A protein surface that mixes aromatic and aliphatic side chains with charged ones poses a double chemical problem. A binder has to cover the nonpolar groups closely while repaying every polar group it strips of water. The target here, a type II toxin-antitoxin system VapC family toxin from Nevskia ramosa, offers such a surface, formed mostly by helices, and the binder is a nanobody (VHH).

Target sequence: MFLVDTSAWIEFGSRQPRAVGKRLRALIDSDIAIFVTGTIVQEVLQGARDESHFQRMRTWFAPHRIATPEHAFNTHAAAASLYARCRWKGFTPRSSNDCLIAQIALDFDLTLLHDDSDFEKMAKVEPRLRLA

Starting nanobody: QVQLVESGGGLVQPGGSLRLSCAASGFTFSDYSMNWYRQVPGQGLEWVTSITKKGRIYYADSVKGRFTVSRDNPKSTVSLQMNSLKPEDTGVYYCMAPDPKDGFDNHWGQGTQVTVSS

Folding the sequences together gives this model.
Amino acid sequence: MFLVDTSAWIEFGSRQPRAVGKRLRALIDSDIAIFVTGTIVQEVLQGARDESHFQRMRTWFAPHRIATPEHAFNTHAAAASLYARCRWKGFTPRSSNDCLIAQIALDFDLTLLHDDSDFEKMAKVEPRLRLA
Amino acid sequence: QVQLVESGGGLVQPGGSLRLSCAASGFTFSDYSMNWYRQVPGQGLEWVTSITKKGRIYYADSVKGRFTVSRDNPKSTVSLQMNSLKPEDTGVYYCMAPDPKDGFDNHWGQGTQVTVSS
Repeated sequence: MFLVDTSAWIEFGSRQPRAVGKRLRALIDSDIAIFVTGTIVQEVLQGARDESHFQRMRTWFAPHRIATPEHAFNTHAAAASLYARCRWKGFTPRSSNDCLIAQIALDFDLTLLHDDSDFEKMAKVEPRLRLA
Repeated sequence: QVQLVESGGGLVQPGGSLRLSCAASGFTFSDYSMNWYRQVPGQGLEWVTSITKKGRIYYADSVKGRFTVSRDNPKSTVSLQMNSLKPEDTGVYYCMAPDPKDGFDNHWGQGTQVTVSS
């Protein structure tokens, strides 16, 4: 079961997708369960060129399951801990949301499909984080 | 050319039932997930249900337990059985076939009107 990061969705929508975009298309074609977060939906839709593009992507996302934290305080505190632990080891994640996305993947026992080297660095700090 | 044609809409009283059908042509139907959306007056386009190419089914919370989606691959049709209809279900119902090989592209029907009113 996969949590699909914004970076993979950008490649999915590309006319010439890199490997992660092709992999995502194959997962969907194979009917494998995929999840998104509310943050991921927001980030993808914010990139729309116009209202038509926005609605096309919005309708495309609507069938997918949203992984929503069961305990918002606990999940956000754990995400903050991950961010701080990265920083103590000399690595500052570039996106304010990446640690939240990673923590939701941990909480839901999902493999994170991504194209963002920050997640690879986070996995060195938190080896329980499964990446694809 | 890809064509999706919805039918079965109409006027029904609250608590009633309708069965919508979507006839597909111009592609290998069994290779595609099929979806139902609705356009509610004064609101945007709303996802209702999906049935995947392997038969996995998902429903919006607002219709769970009342609506049932099914597909008939030999006939290239997807159907939506709508029970216990409410005035909030009033809208134009569309079927849609996403094409994951082409990013966010998809194919839409013309829609069929469903009106739930006393």

All structures and binding outcomes here are computed, and none has been checked by experiment. Residues are numbered sequentially along each chain, without an antibody numbering scheme. Each design adds a mutation to the running best, which at first is the starting nanobody.

Problem: The first design carries D102R, a charge reversal in the binder's CDR3. What happens to predicted affinity?

Solution: Predicted affinity is much higher, and D102R enters the running best. Both aspartate and arginine only graze target R25, so direct contacts do not explain the gain. A longer-range electrostatic effect is possible, since the site includes the acidic target residues D29 and D31.

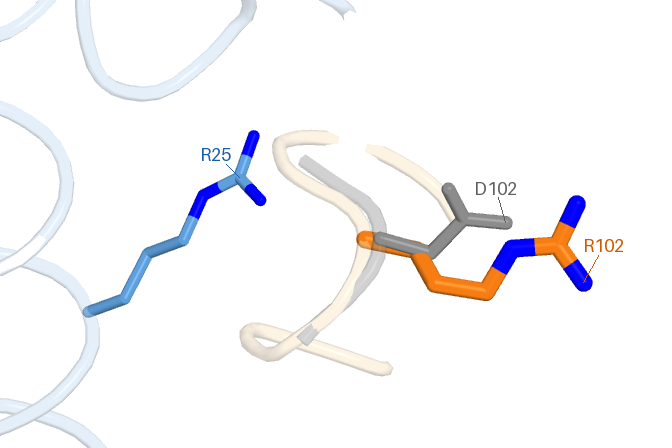
D102R beside target R25, with the old side chain in gray, the new one in orange and target residues in blue. The close-ups each come from a single predicted structure, whose polar contacts are dashed; the text follows the consensus of the predictions, so the two can differ.

Problem: K54R exchanges one basic side chain for another in CDR2. How does it fare?

Solution: The predicted effect is neutral, and K54 stays. Like lysine, arginine hydrogen-bonds to the backbone of target S30, lies against target D31 and bonds to it through its own backbone. Elsewhere, binder Y58 loses its packing with target R65, at no evident cost.

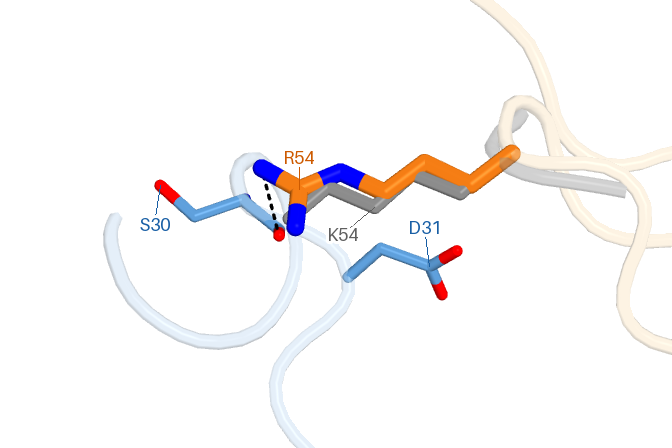
K54R with target S30 and D31.

Problem: What does K54F, an aromatic ring at the same CDR2 position, do?

Solution: Predicted affinity is about the same, so the mutation is not kept. Phenylalanine rests against target S30 and D31 without the hydrogen bonds that lysine made. Binder T52 also loses its hydrogen bond to target D31, while binder K53 gains packing with target D29. The new packing may offset the lost bonds, or those bonds may be worth little.

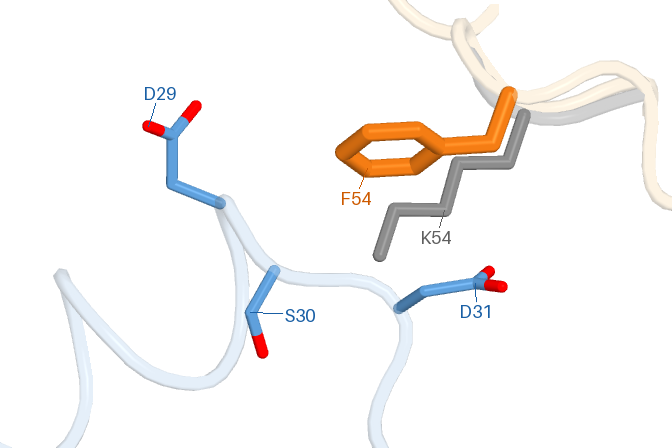
K54F with target D29, S30 and D31.

Problem: F104G removes a side chain from CDR3. What is the expected result?

Solution: The design is expected to be a far weaker binder and is dropped. Binder F104 sits in a pocket lined by target W9, F12, G13, M57, W60 and F61. With glycine, the complex can no longer be modelled with confidence. The ring probably anchors the loop by burying itself among these largely nonpolar residues.

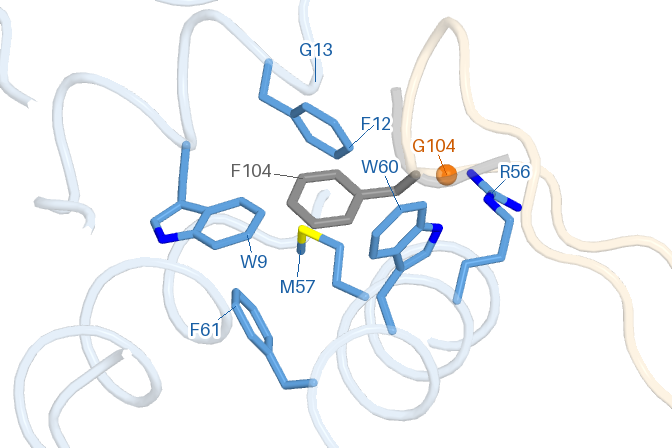
F104G laid onto the earlier design's pose, with target residues including W9, F12, M57, W60 and F61.

Problem: How does F104I, with a branched aliphatic side chain, compare with the running best?

Solution: It is computed to be strongly unfavorable, and F104 stays. The packing that phenylalanine makes in the pocket gives way to an uncertain binding mode. Hydrophobicity alone seems insufficient, as isoleucine has neither the reach nor the flat face of a ring.

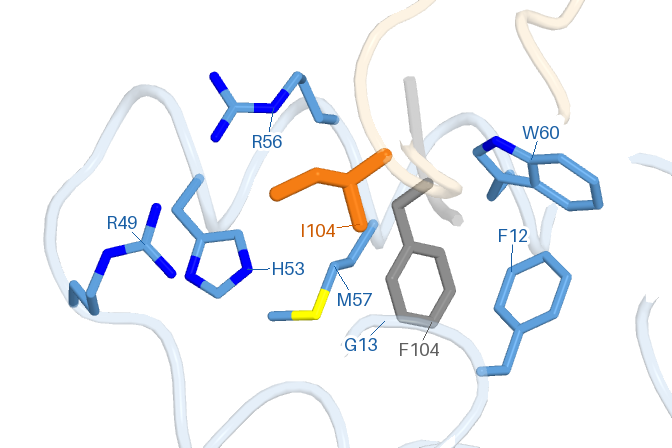
F104I laid onto the earlier design's pose, with target residues including F12, G13, M57 and W60.

Problem: K53R replaces lysine with arginine in CDR2. Which way does the prediction go?

Solution: Predicted affinity is lower, so K53 is retained. Arginine keeps the salt bridge with target D29 and the hydrogen bond to its backbone, but its packing shifts from target D31 to D29. Binder K54 loses its hydrogen bond to the backbone of target S30. The bulkier guanidinium group may disturb the way this loop sits.

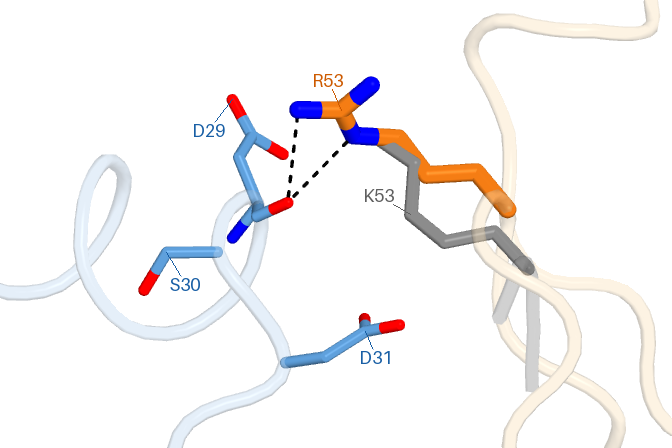
K53R with target D29, S30 and D31.

Problem: Y58F takes the hydroxyl off a CDR2 tyrosine. What follows?

Solution: No real change in affinity is predicted, and the running best stands. Tyrosine leans against target R65, whereas phenylalanine only brushes it. Neither the hydroxyl nor the closer contact appears to contribute much.

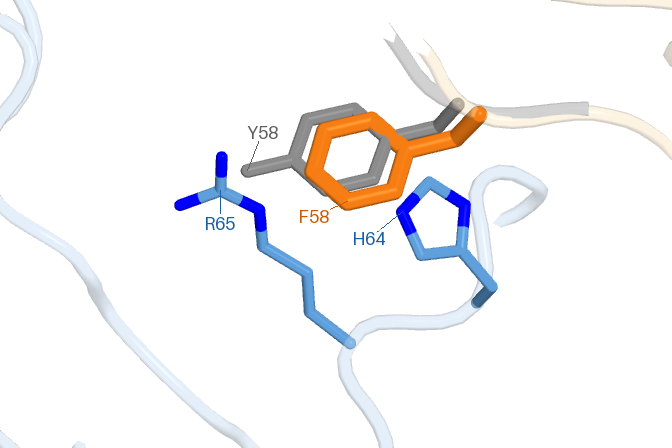
Y58F with target H64 and R65.

Problem: Y58E puts an acid at that position. How does the design fare?

Solution: It is computed to be neutral and is not carried forward. Glutamate gives up the packing with target R65 and finds no lasting contact, despite the opposite charge nearby. Binder P100 meanwhile trades packing with target F12 for packing with target D29.

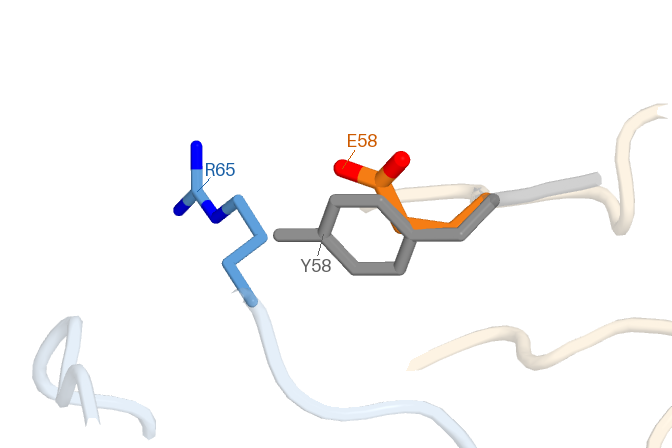
Y58E with target R65.

Problem: What is the effect of a base there, Y58K?

Solution: The design is expected to bind about as well as the running best, which keeps Y58. Instead of resting on target R65, lysine hydrogen-bonds to the backbone of target P63, and binder P100 gains packing with target D29. With aromatic, acidic and basic residues all tolerated, position 58 seems peripheral.

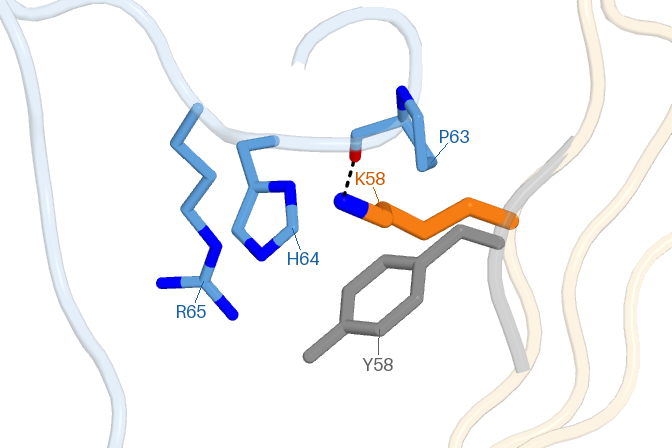
Y58K with target P63, H64 and R65.

Problem: R102I swaps the CDR3 arginine for a branched nonpolar residue. What is predicted?

Solution: The mutation is expected to hurt and is set aside. Isoleucine, like arginine, hardly meets target R25. Elsewhere, packing is lost between binder Y58 and target R65, and between binder P100 and target F12. Other designs shed these contacts without penalty, so the missing positive charge is a likelier cause.

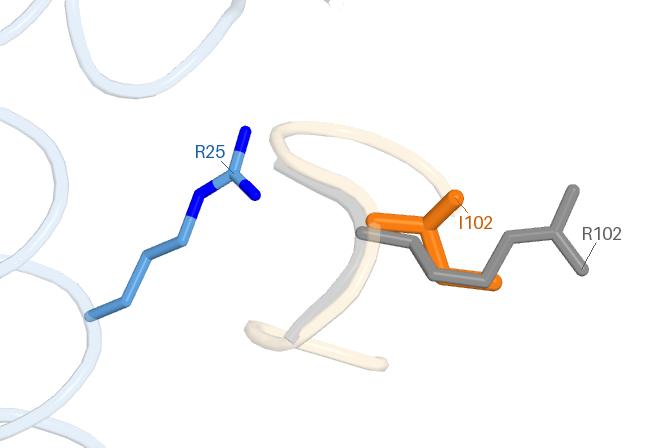
R102I with target R25.

Problem: R102M places a long, flexible, uncharged side chain at the same position. How does it compare?

Solution: The predicted effect is negative, and R102 remains. Contact with target R25 is again marginal. Binder R56 loses a salt bridge with target D31, and binder P100 shifts its packing from target F12 to D29. Arginine outperforms aspartate, isoleucine and methionine here, which suggests that charge matters, although no direct contact shows why.

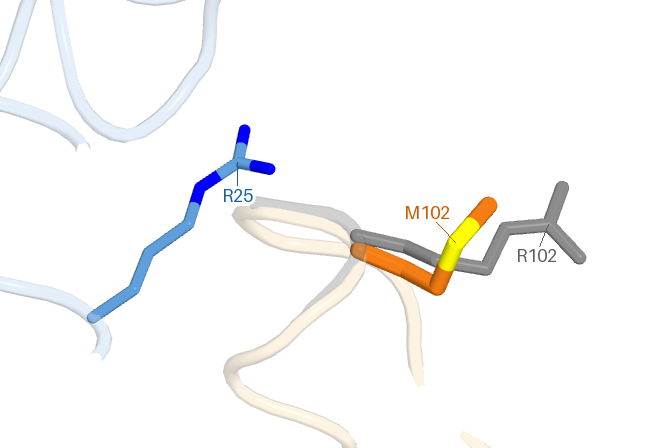
R102M with target R25.

Problem: D31S changes the binder's own D31, in CDR1. What does it do to predicted binding?

Solution: Predicted affinity is essentially unchanged, and the mutation is not adopted. Neither aspartate nor serine has a steady contact with the target, though binder Y58 loses its packing with target R65. Removing a negative charge is evidently not useful everywhere on the binder.

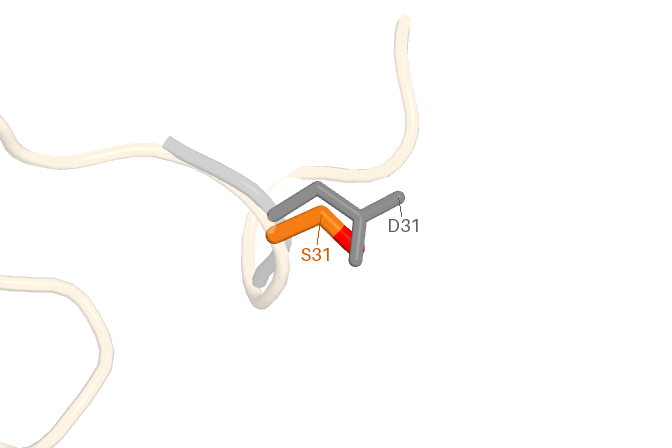
D31S on the binder, with no target residue close enough to be drawn.

Problem: D105I replaces a CDR3 aspartate with isoleucine. What is the outcome?

Solution: Predicted affinity is far lower, so D105 stays. Aspartate only skims target R56 and W60, yet with isoleucine no reliable binding mode emerges. Such light contacts do not account for the loss. D105 may help shape the loop that presents F104, or its charge may complement target R56.

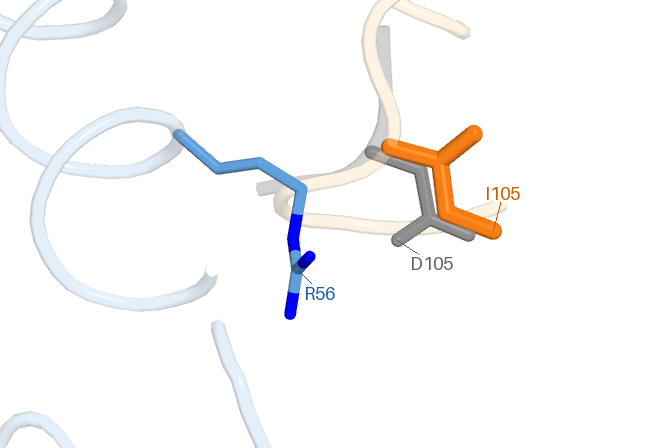
D105I laid onto the earlier design's pose, with target R56.

Problem: F104Y adds a hydroxyl to the CDR3 phenylalanine. How is binding expected to respond?

Solution: The mutation is expected to hurt severely and is rejected. Phenylalanine nestles among target W9, F12, G13, M57, W60 and F61, but the tyrosine variant cannot be placed confidently on the target. The pocket may have no room for the hydroxyl, or no partner to replace the water it would lose.

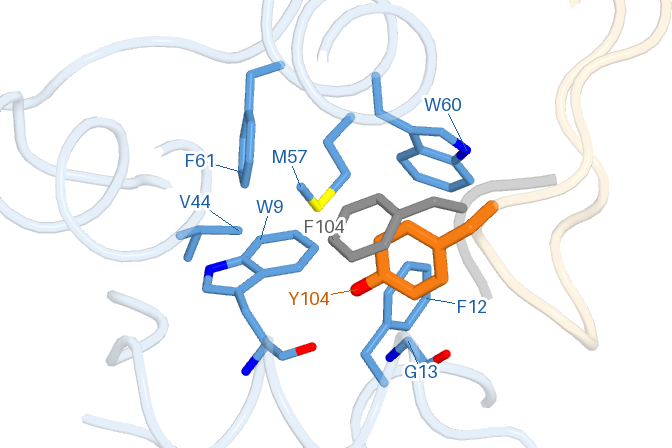
F104Y laid onto the earlier design's pose, with target residues including W9, F12, V44, M57, W60 and F61.

Problem: P100D turns a CDR3 proline into aspartate. What does the prediction say?

Solution: This is computed to be highly unfavorable, and P100 is kept. Proline packs against target F12 and I28, while aspartate makes only glancing contact with them and with target R25. Binder R56 also loses its salt bridge with target D31. A carboxylate probably suits this nonpolar patch poorly, and the loop may miss the rigidity of proline.

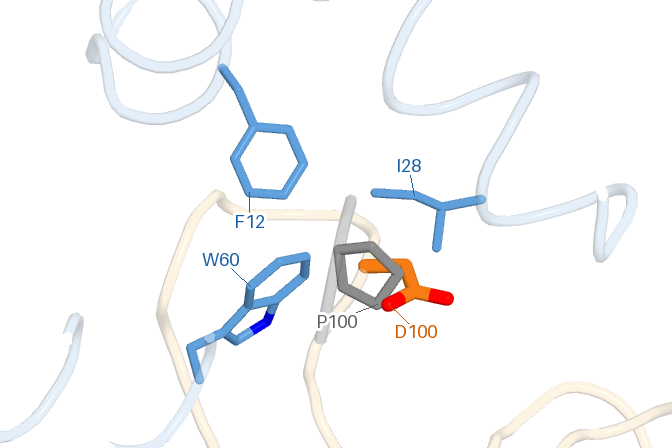
P100D with target F12, I28 and W60.

Problem: N106Q lengthens a CDR3 amide side chain by one methylene group. What is its effect?

Solution: The design is expected to be a much stronger binder and becomes the running best, carrying D102R+N106Q. Asparagine lies at the fringe of target R56, T59 and W60, whereas glutamine hydrogen-bonds to target T59 and to the backbone of target R56. The extra length apparently brings the amide within bonding distance. Binder P100 and K101 also gain packing with target D29, while P100 loses it with target F12.

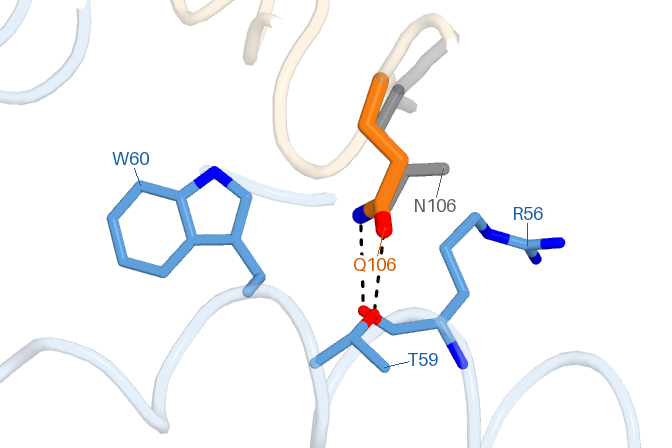
N106Q with target R56, T59 and W60.

Problem: How does the CDR2 mutation K53R fare when added to D102R+N106Q?

Solution: The predicted effect is negative, and lysine stays. Arginine keeps the hydrogen bond to the backbone of target D29 but loses the salt bridge with D29 and the packing with target D31. Binder K54 loses its backbone hydrogen bond to target D31, and binder K101 no longer rests against target D29. In both backgrounds arginine loosens neighboring contacts, suggesting a poorer fit despite the same charge.

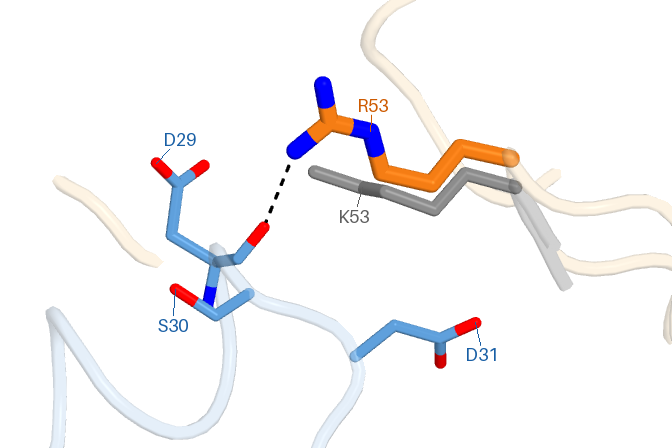
K53R with target D29, S30 and D31.

Problem: F104E puts a carboxylate in place of the CDR3 ring. What is expected?

Solution: Predicted affinity is much lower, and the running best is unchanged. Where phenylalanine fills the target's aromatic pocket, glutamate yields no dependable model of the complex. It lacks the ring's shape, and burying its charge there would probably be costly.

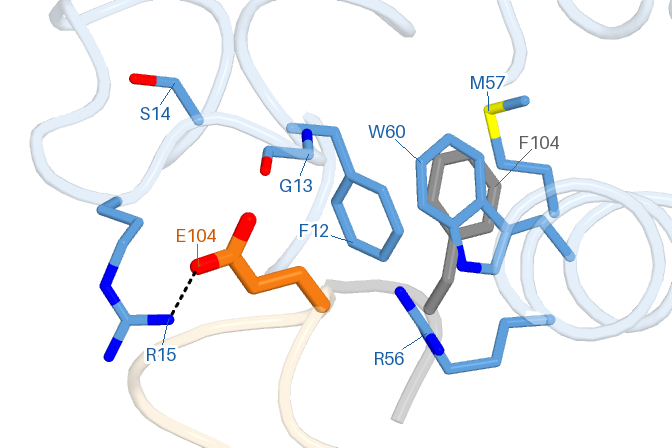
F104E with target residues including F12, G13, R56, M57 and W60.

The best design overall is D102R+N106Q. It has a confidently modelled interface and is predicted to bind much more strongly than the starting nanobody.

Final sequence: QVQLVESGGGLVQPGGSLRLSCAASGFTFSDYSMNWYRQVPGQGLEWVTSITKKGRIYYADSVKGRFTVSRDNPKSTVSLQMNSLKPEDTGVYYCMAPDPKRGFDQHWGQGTQVTVSS

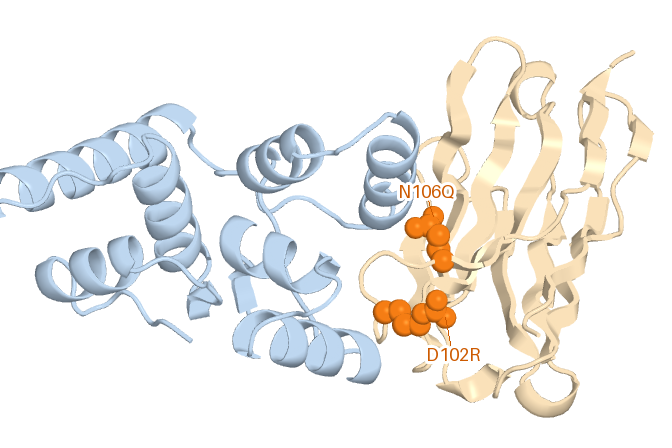
The whole final complex, with the target in pale blue, the binder in pale orange and the side chains that differ from the start as orange spheres.

The predictions favor a binder that fills the pocket of target W9, F12, G13, M57, W60 and F61 with phenylalanine at position 104, supported by proline at 100 against target I28 and by aspartate at 105. Around this core they favor glutamine at 106 to reach target T59 and the backbone of target R56, lysine at 53 to pair with target D29, and arginine at 102, possibly for its charge. The modelled interface also uses binder T52 on target D31, K101 on target R25 and D29, and framework residues Y37, L45, W47 and W108 along target R58, T59, A62 and P63, though none of these was varied.

Binder positions 31, 54 and 58 tolerate the substitutions tried, with no predicted gain. The predictions argue most strongly against glycine, isoleucine, tyrosine or glutamate at 104, aspartate at 100 and isoleucine at 105. They also disfavor arginine at 53 and an acidic or nonpolar side chain at 102.